A lysine in one of the target's loops stood out in this site, because the nanobody met it with both its CDR3 backbone and its framework. The target was a putative conserved secreted protein from an unclassified Synechococcus, possibly a single domain of it. All structures and outcomes described here were computed predictions, and none was measured in a laboratory.

Target sequence: MKLTPLLSALLLSAAPVVADDFLYLKCDTKIKYNMISPYPEEGEKDHVIYYEVDLKNKILTDLAYIDETYEVKIENGVIFQTSEDYDEEKMLTETMTTEISFDPPGRIVSRASAKSVDNSFEYTAELRGVCETSNTGYEAE

Starting nanobody (VHH): QVQLVETGGGLVQPGGSLRLSCTASGFIFDINIMTWYRQAPGKQRELVAVINPGGNYTNYTDSVRGRFTISRDNTKNMVYLQMNSLKPEDTAVYYCNVLTLKSWGQGTQVTVSS

The two are predicted to dock like this:
């Protein structure tokens, strides 16, 4: 599934006036990763994630990965994201689930895995943290 | 935003050596699996080498095993590919990548020709 074809979203934002409803979140998180195969390894790191949420179109974007966007469900102030994707070039199946409380702002939990089709490689990560609303803009590093 | 910048390519004679560098930014480098891929003209991009977050496990495609060495410096957010005993078949654009990243940098051209 390709969720990034609309870098021309700037052209769409010049389209007829609609209520554009963007939410920006800064999430202070801890990521725990686990490389399961071929070489067992685990570790953890603190990380800050900046998200853009297009509330009208229900699209979540991690601003570090601007070309990778996700359709989400939004219910009772919580964002739910689930995806499964196959990268043909890398022969890799990727899954991700994310829950973010934003009204009121609160916890984030995300779980991701990447697994090769021949089962020679498997990597998982779990991210937990707290989000708050933030100013627009992404501070590039 | 994630950036991956490959440098160190060039023209070299068969049997020669090159060292490629990849500068990474915009993501948590030291918890990610890093890779080198290459793409020869008219061919699909292929995995060349992989290195775990800790830097103590590496693996290689068979055609480069024993000749190429991947390494990383987590304090500088850099990945390297030392290429020795180069052959004309190694001619390609070389890319570093995070295993799960779907976009690619510009790459660096390596040409092995007499």
């Amino acid at each position: 599934m390709k969720l990034t074809p609309l870098l021309s979203a700037l052209l769409l934002s010049a389209a007829p006036v609609v209520a554009d409803d963007f939410l920006y979140l800064k999430c202070d998180t801890k990521i725990k990763y686990n490389m399961i195969s071929p070489y067992p390894e685990e570790g953890e790191k603190d990380h800050v994630i900046y998200y853009e949420v297009d509330l009208k179109n229900k699209i979540l974007t991690d601003l570090a990965y601007i070309d990778e966007t996700y359709e989400v469900k939004i219910e009772n102030g919580v964002i739910f994201q689930t995806s499964e994707d196959y990268d043909e070039e890398k022969m890799l199946t990727e899954t991700m689930t994310t829950e973010i409380s934003f009204d009121p702002p609160g916890r984030i939990v995300s779980r991701a895995s990447a697994k090769s089709v021949d089962n020679s490689f498997e990597y998982t990560a779990e991210l937990r943290g707290v989000c708050e609303t933030s100013n627009t803009g992404y501070e590039a590093e | 935003q994630v950036q991956l910048v490959e440098t160190g390519g060039g023209l070299v004679q068969p049997g020669g050596s090159l060292r490629l560098s990849c500068t990474a930014s915009g993501f948590i480098f030291d918890i990610n699996i890093m890779t080198w891929y290459r793409q020869a003209p008219g061919k699909q991009r292929e995995l060349v080498a992989v290195i775990n977050p800790g830097g103590n496990y590496t693996n290689y495609t068979d055609s480069v095993r024993g000749r190429f060495t991947i390494s990383r410096d987590n304090t500088k957010n850099m990945v390297y590919l030392q290429m020795n005993s180069l052959k004309p078949e190694d001619t390609a654009v070389y890319y570093c990548n995070v295993l799960t990243l779907k976009s690619w940098g510009q790459g660096t051209q390596v040409t092995v020709s007499s």

Residues were numbered sequentially along each chain, without an antibody numbering scheme. The lysine was target K90, and CDR3 also reached the acidic target residues E68, D85 and E94. CDR1 lay across strands bearing target I31, Y33, M35, K45 and Y123, while CDR2 met target P38, Y39 and E41. All mutations were made in the binder, and each variant was compared with the parent sequence, the best design up to that point.

## Leucine at position 54

G54L, in CDR2, left predicted affinity about the same. The glycine had formed a backbone hydrogen bond with target E41, and leucine kept it while also packing against that glutamate. There was evidently room for a side chain, although the added contact brought no clear gain. The parent sequence was retained.

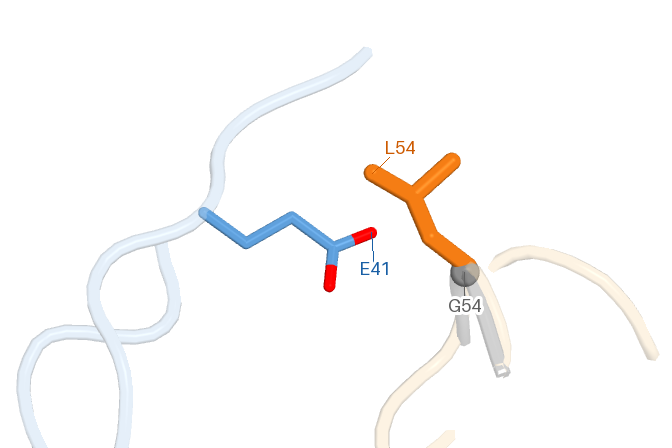
G54L beside target E41, with the old side chain in gray, the new one in orange and target residues in blue. Only one of the repeated predictions is pictured each time, with dashes for its possible hydrogen bonds; the description keeps to bonds found in a majority of the models.

## Small residues in CDR1 and CDR3

I31A+S103G ranked worse and was set aside. Binder I31 had rested on target I31 and Y33. Alanine still reached Y33 and kept the backbone hydrogen bond to target Y123, but lost the target isoleucine. Binder S103 had only grazed target D67, so reduced hydrophobic packing was the likelier cause, though the added flexibility of glycine may have contributed.

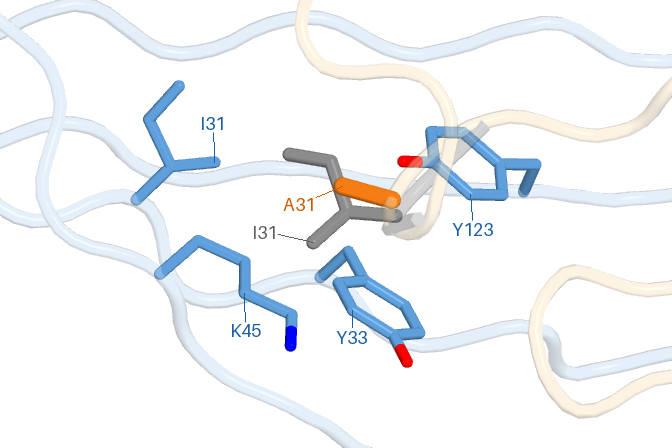
I31A with target I31, Y33, K45 and Y123.

## Positions 30 and 98

D30N+V98A was predicted to be harmless, and the parent sequence stayed. Asparagine gave up the CDR1 salt bridge to target K45, while alanine in CDR3 preserved the backbone hydrogen bond to target K90. Binder F27 and I31 gained packing on target Y65 and K45, respectively, which may have offset the lost charge pair.

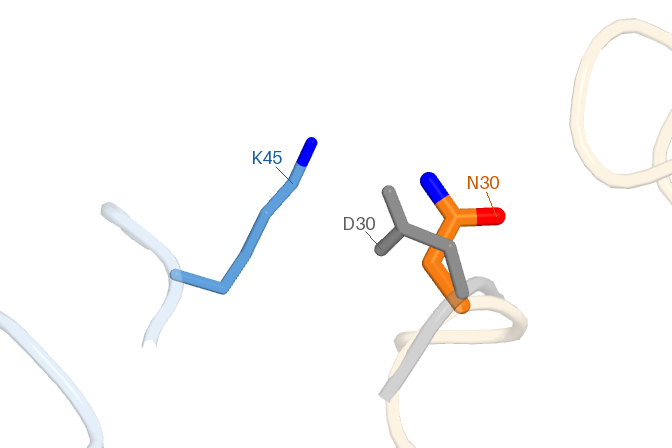
D30N beside target K45.

## Neighbors in CDR3

L101F+K102N was predicted to weaken binding and was not kept. Phenylalanine reproduced the leucine's packing on target Y65 and its backbone bond to target K90. Asparagine, however, lost the lysine's salt bridges to target D85 and E94 and its backbone bond to target E68. A short, neutral side chain probably suited this acidic patch poorly.

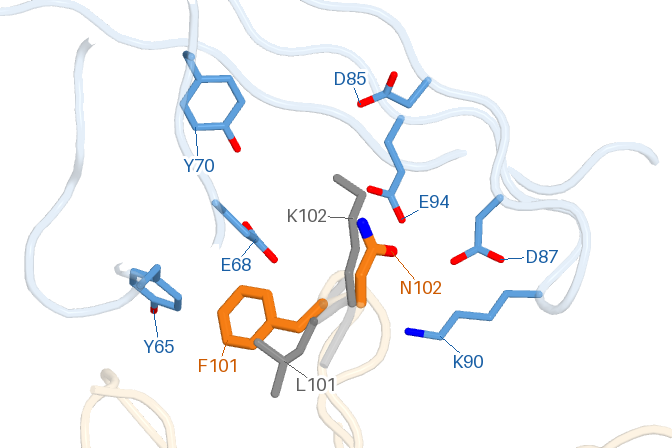
L101F+K102N among target Y65, E68, D85, D87, K90 and E94.

## Tryptophans and an aspartate

I31W+L99D+T100W ranked far worse, with no reliable binding arrangement predicted. In the parent sequence, binder I31 had lain on target I31 and Y33, L99 on target L92 and F121, and T100 on target E94. Bulky indoles and a charge facing nonpolar residues were all plausible liabilities, but their effects could not be separated.

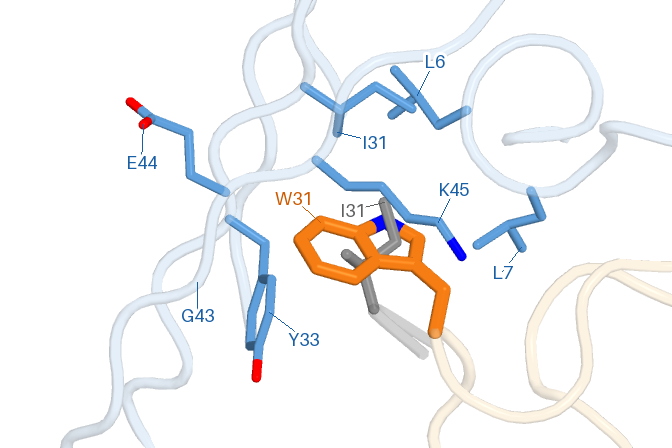
I31W with target I31, Y33 and K45.

## Glutamine at position 54

With G54Q, predicted affinity was essentially unchanged, as was the parent sequence. Like leucine before it, glutamine kept the backbone bond to target E41 and added packing there. Polar and nonpolar side chains thus fared alike, suggesting that the main chain supplied the useful contact.

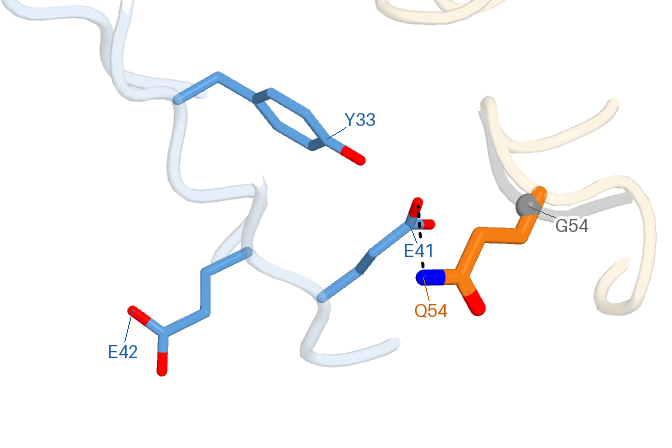
G54Q near target Y33, E41 and E42.

## Arginine at position 53

P53R, in CDR2, was expected to be a much weaker binder, and it could not be placed confidently on the target. The proline had packed against target Y33 and E41. Although arginine might have paired with the glutamate, it removed a compact ring that probably both fitted this surface and held the loop in shape.

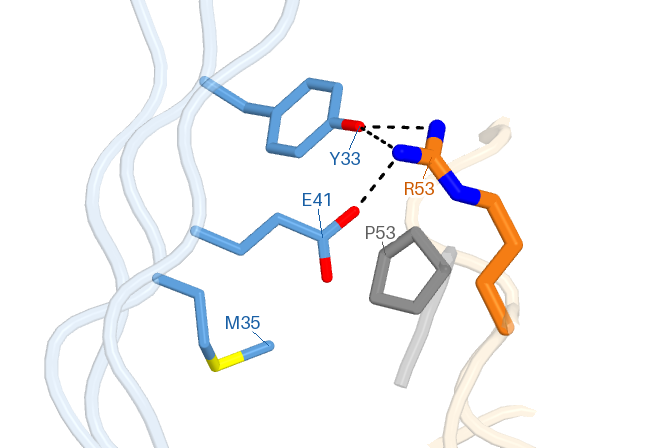
P53R with target Y33, M35 and E41.

## Charges at positions 53 and 103

Predicted affinity fell steeply with P53E+S103R, which also gave no dependable complex. Glutamate replaced the proline beside target E41, inviting repulsion, and arginine replaced a serine at the margin near target D67. Both charges had now fared badly at position 53, so loss of the proline was a reasonable common explanation, although S103R was not tested alone.

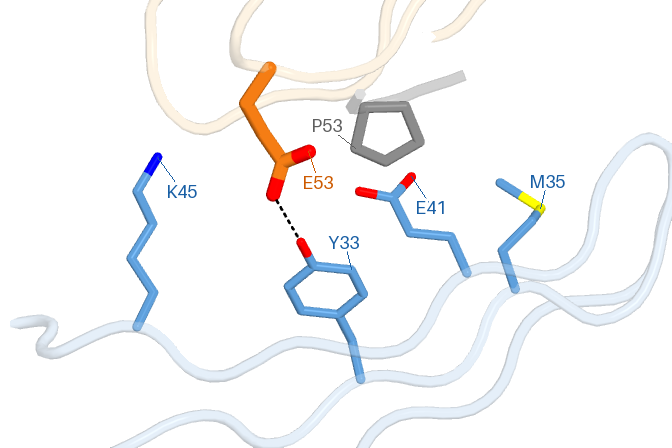
P53E with target Y33, M35, E41 and K45.

## Positions 28 and 57

I28T+Y57Q was predicted to be very harmful, leaving the binder's position uncertain. In CDR1, binder I28 had packed on target I31, K45 and H47, and in CDR2, Y57 had packed on target P38 and Y39. Both replacements were smaller and more polar. Tyrosine rings commonly stack well against proline, a contact that glutamine would reproduce poorly.

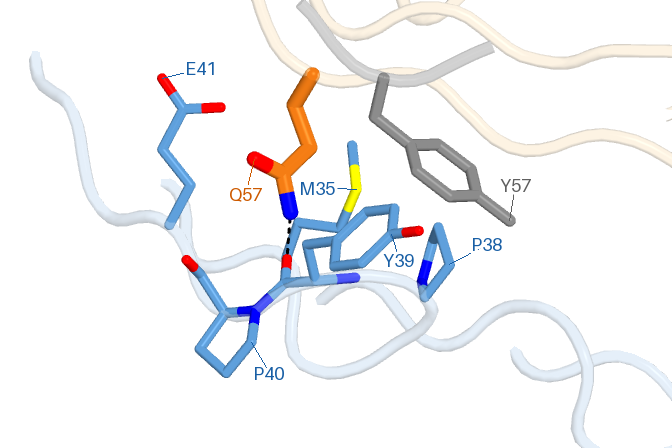
Y57Q with target M35, P38, Y39 and E41.

## Longer side chains in CDR1 and CDR3

D30E+I33W+L99F ranked worse and was discarded. Glutamate kept the salt bridge to target K45. Tryptophan retained target M35 and exchanged Y123 for P38, Y39 and F121, while phenylalanine kept target F121 but lost L92. Binder I31 also lost its backbone bond to target Y123, and binder N52 and P53 lost packing. The larger rings may have displaced their neighbors, outweighing the new contacts.

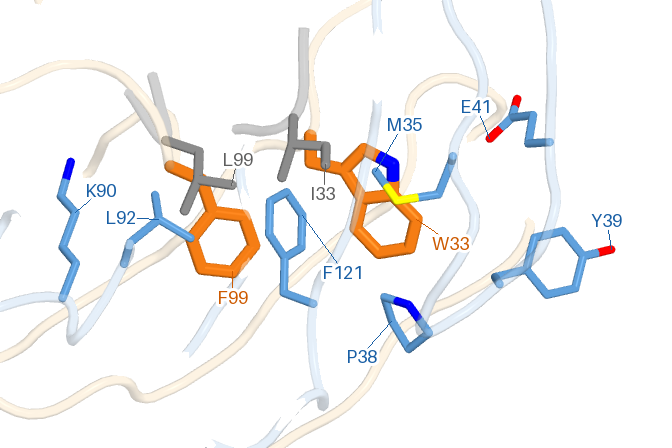
I33W+L99F with target M35, P38, Y39, L92 and F121.

## Proline at position 99

L99P was predicted to weaken binding greatly, and no credible pose emerged. The leucine had packed on target L92 and F121, with its backbone hydrogen-bonded to target K90. Proline offered less reach and a restricted main chain, which may have distorted the stretch of CDR3 that held the lysine.

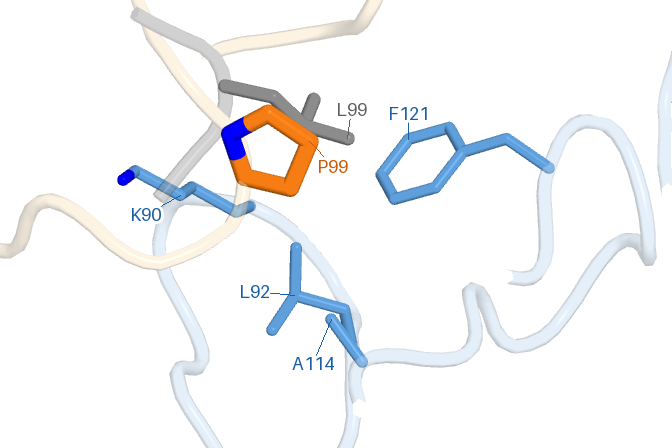
L99P with target K90, L92, A114 and F121.

## A mutation in each CDR

I28T+Y57K+K102R ranked far worse, again without a trustworthy model of the complex. Arginine preserved the positive charge facing target D85 and E94, though in a different shape. As with I28T+Y57Q, the variant removed both the isoleucine beside target H47 and the aromatic ring on target P38 and Y39, making those shared losses the main suspects.

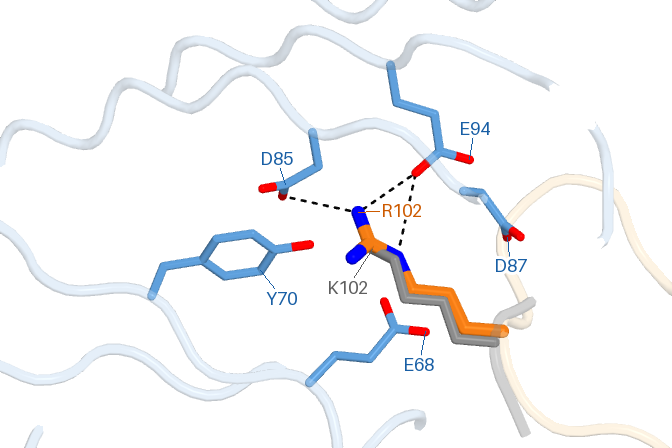
K102R among target E68, D85, D87 and E94.

## Positions 28, 54 and 101

I28T+G54L+L101Y ranked level with the parent sequence and did not replace it. Threonine lost target I31 but kept K45 and hydrogen-bonded to H47. Leucine again packed on target E41, and tyrosine touched target E68 as well as Y65. Because I28T was tolerated here, loss of binder Y57 became the more likely reason for the two earlier results involving it.

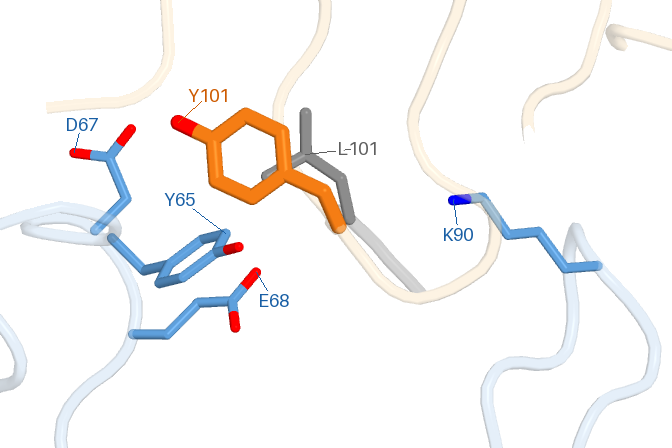
L101Y with target Y65, D67, E68 and K90.

## Glutamate at position 101

L101E was predicted to strengthen binding and became the new parent sequence. Glutamate kept the backbone bond to target K90 but gave up the packing on target Y65. Elsewhere, binder I31, P53 and K102 gained packing on target K45, M35 and D87, respectively, while other contacts disappeared, including the salt bridge from K102 to target E94. These shifts did not clearly explain the gain. Attraction to K90 was conceivable, but no salt bridge to it was seen.

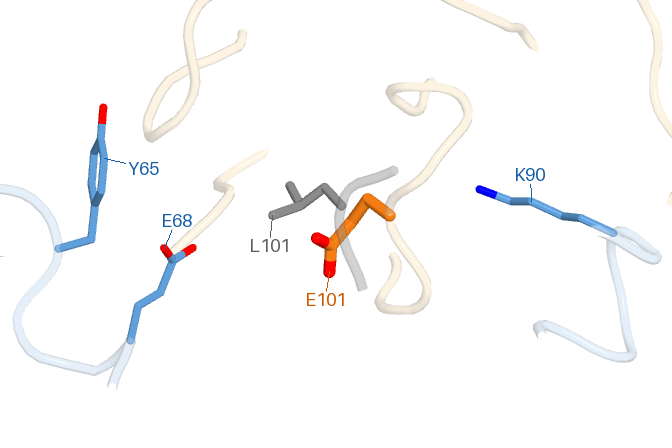
L101E with target Y65, E68 and K90.

## Positions 33 and 54

Predicted affinity rose with I33L+G54S, and both mutations were carried forward. The isoleucine had by then packed only on target M35, whereas leucine also reached target P38 and F121. Serine kept the backbone bond to target E41, and binder N97 regained a hydrogen bond to target K90. Leucine may have filled the nonpolar patch without the crowding suspected for tryptophan, but neither mutation was tested alone.

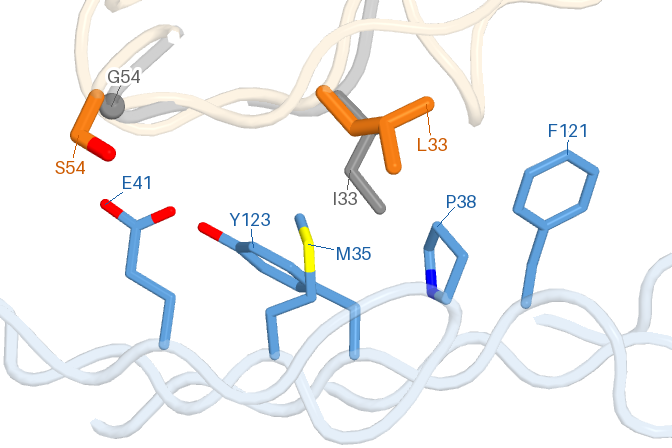
I33L+G54S with target M35, P38, E41, F121 and Y123.

## Positions 30 and 54

D30S+S54G ranked far worse than the new parent sequence. Serine at position 30 lost the salt bridge and packing with target K45. The restored glycine kept its backbone bond to target E41, but binder N97 no longer bonded to target K90. The size of the drop was hard to explain, since an earlier variant had tolerated losing that salt bridge. Serine 54 may have mattered more than its contacts suggested.

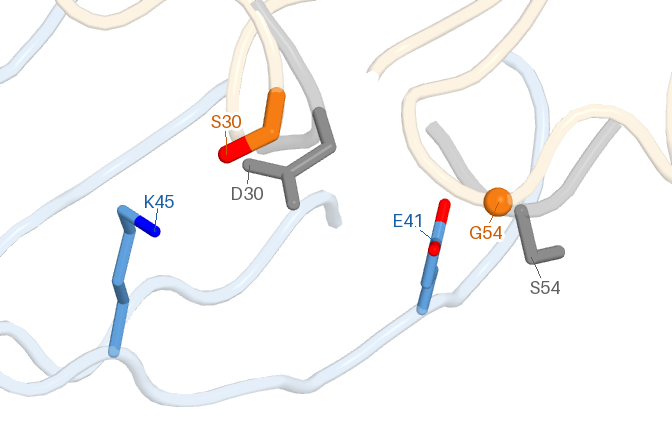
D30S+S54G with target E41 and K45.

## Rings in CDR1

I28H+I31F was predicted to be strongly harmful and was dropped. Histidine made no stable contact, where isoleucine had packed on target K45 and H47. Phenylalanine still touched target I31, Y33 and K45, but the backbone bond to target Y123 was gone. Flat rings may have seated the loop less well than the branched isoleucines.

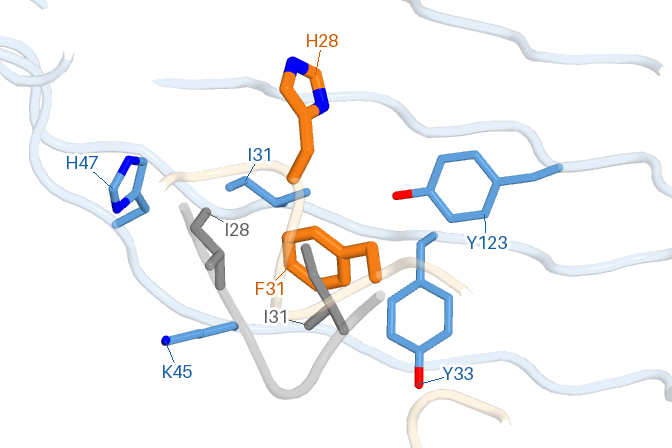
I28H+I31F with target I31, Y33, K45, H47 and Y123.

## Positions 26, 32 and 99

G26F+N32F+L99Q was expected to be a stronger binder and was adopted. In CDR1, F26 traded the glycine's backbone bond to target Y65 for a glancing contact, while F32 packed on target Y123, where asparagine had made no lasting contact. Glutamine kept the backbone bond to target K90 and packing on F121 but lost L92, and binder T100 shifted from target E94 to F121. The new aromatic contact was an attractive explanation, although no variant isolated it.

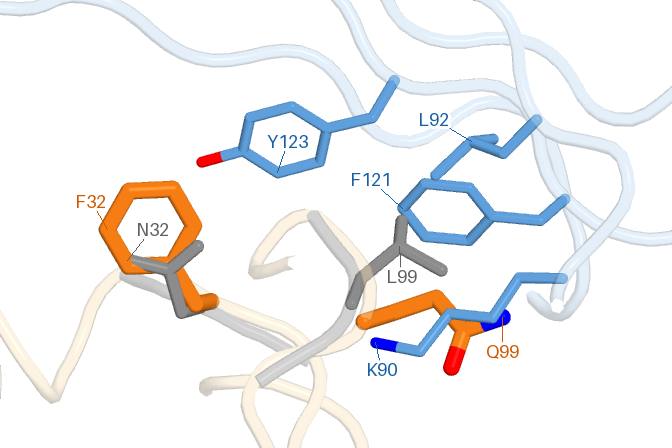
N32F+L99Q with target K90, L92, F121 and Y123.

## The resulting design

The best design carried G26F+N32F+I33L+G54S+L99Q+L101E. It ranked far better than the starting nanobody, and its interface was predicted with confidence.

Final sequence: QVQLVETGGGLVQPGGSLRLSCTASFFIFDIFLMTWYRQAPGKQRELVAVINPSGNYTNYTDSVRGRFTISRDNTKNMVYLQMNSLKPEDTAVYYCNVQTEKSWGQGTQVTVSS

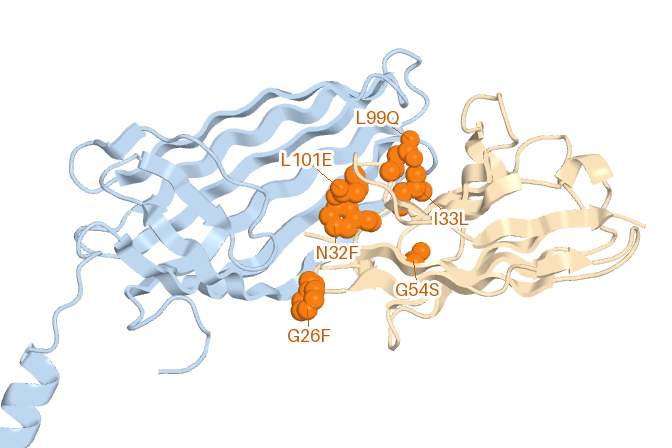
The final complex, with the target in pale blue, the binder in pale orange and side chains that differ from the start as orange spheres.

At target K90, the predictions favored a CDR3 that bonded through its backbone at positions 98, 99 and 101, supported by binder N97 and framework Y37 and W104. Framework R45 paired with the adjacent target E89. Lysine suited position 102, facing target D85 and D87. Position 99 accepted leucine or glutamine against target F121, and glutamate was preferred to leucine at 101, even though it lay close to the like charge of target E68.

Across the target's strands, the predictions favored moderately sized aliphatic residues: isoleucine at binder 31 on target I31 and Y33, and leucine at 33 on target M35, P38 and F121. The best design also placed phenylalanine at 32 against target Y123, with isoleucine at 28 and aspartate at 30 beside target K45. In CDR2, it combined proline at 53, serine at 54 hydrogen-bonded to target E41, and tyrosine at 57 on target P38 and Y39.

The clearest things to avoid, according to the predictions, were replacing binder P53 with a charged residue and putting proline at 99. Variants that lost Y57 or K102, shrank or enlarged I31, or placed tryptophan at 33 also ranked worse, although each carried other mutations that may have shared the blame.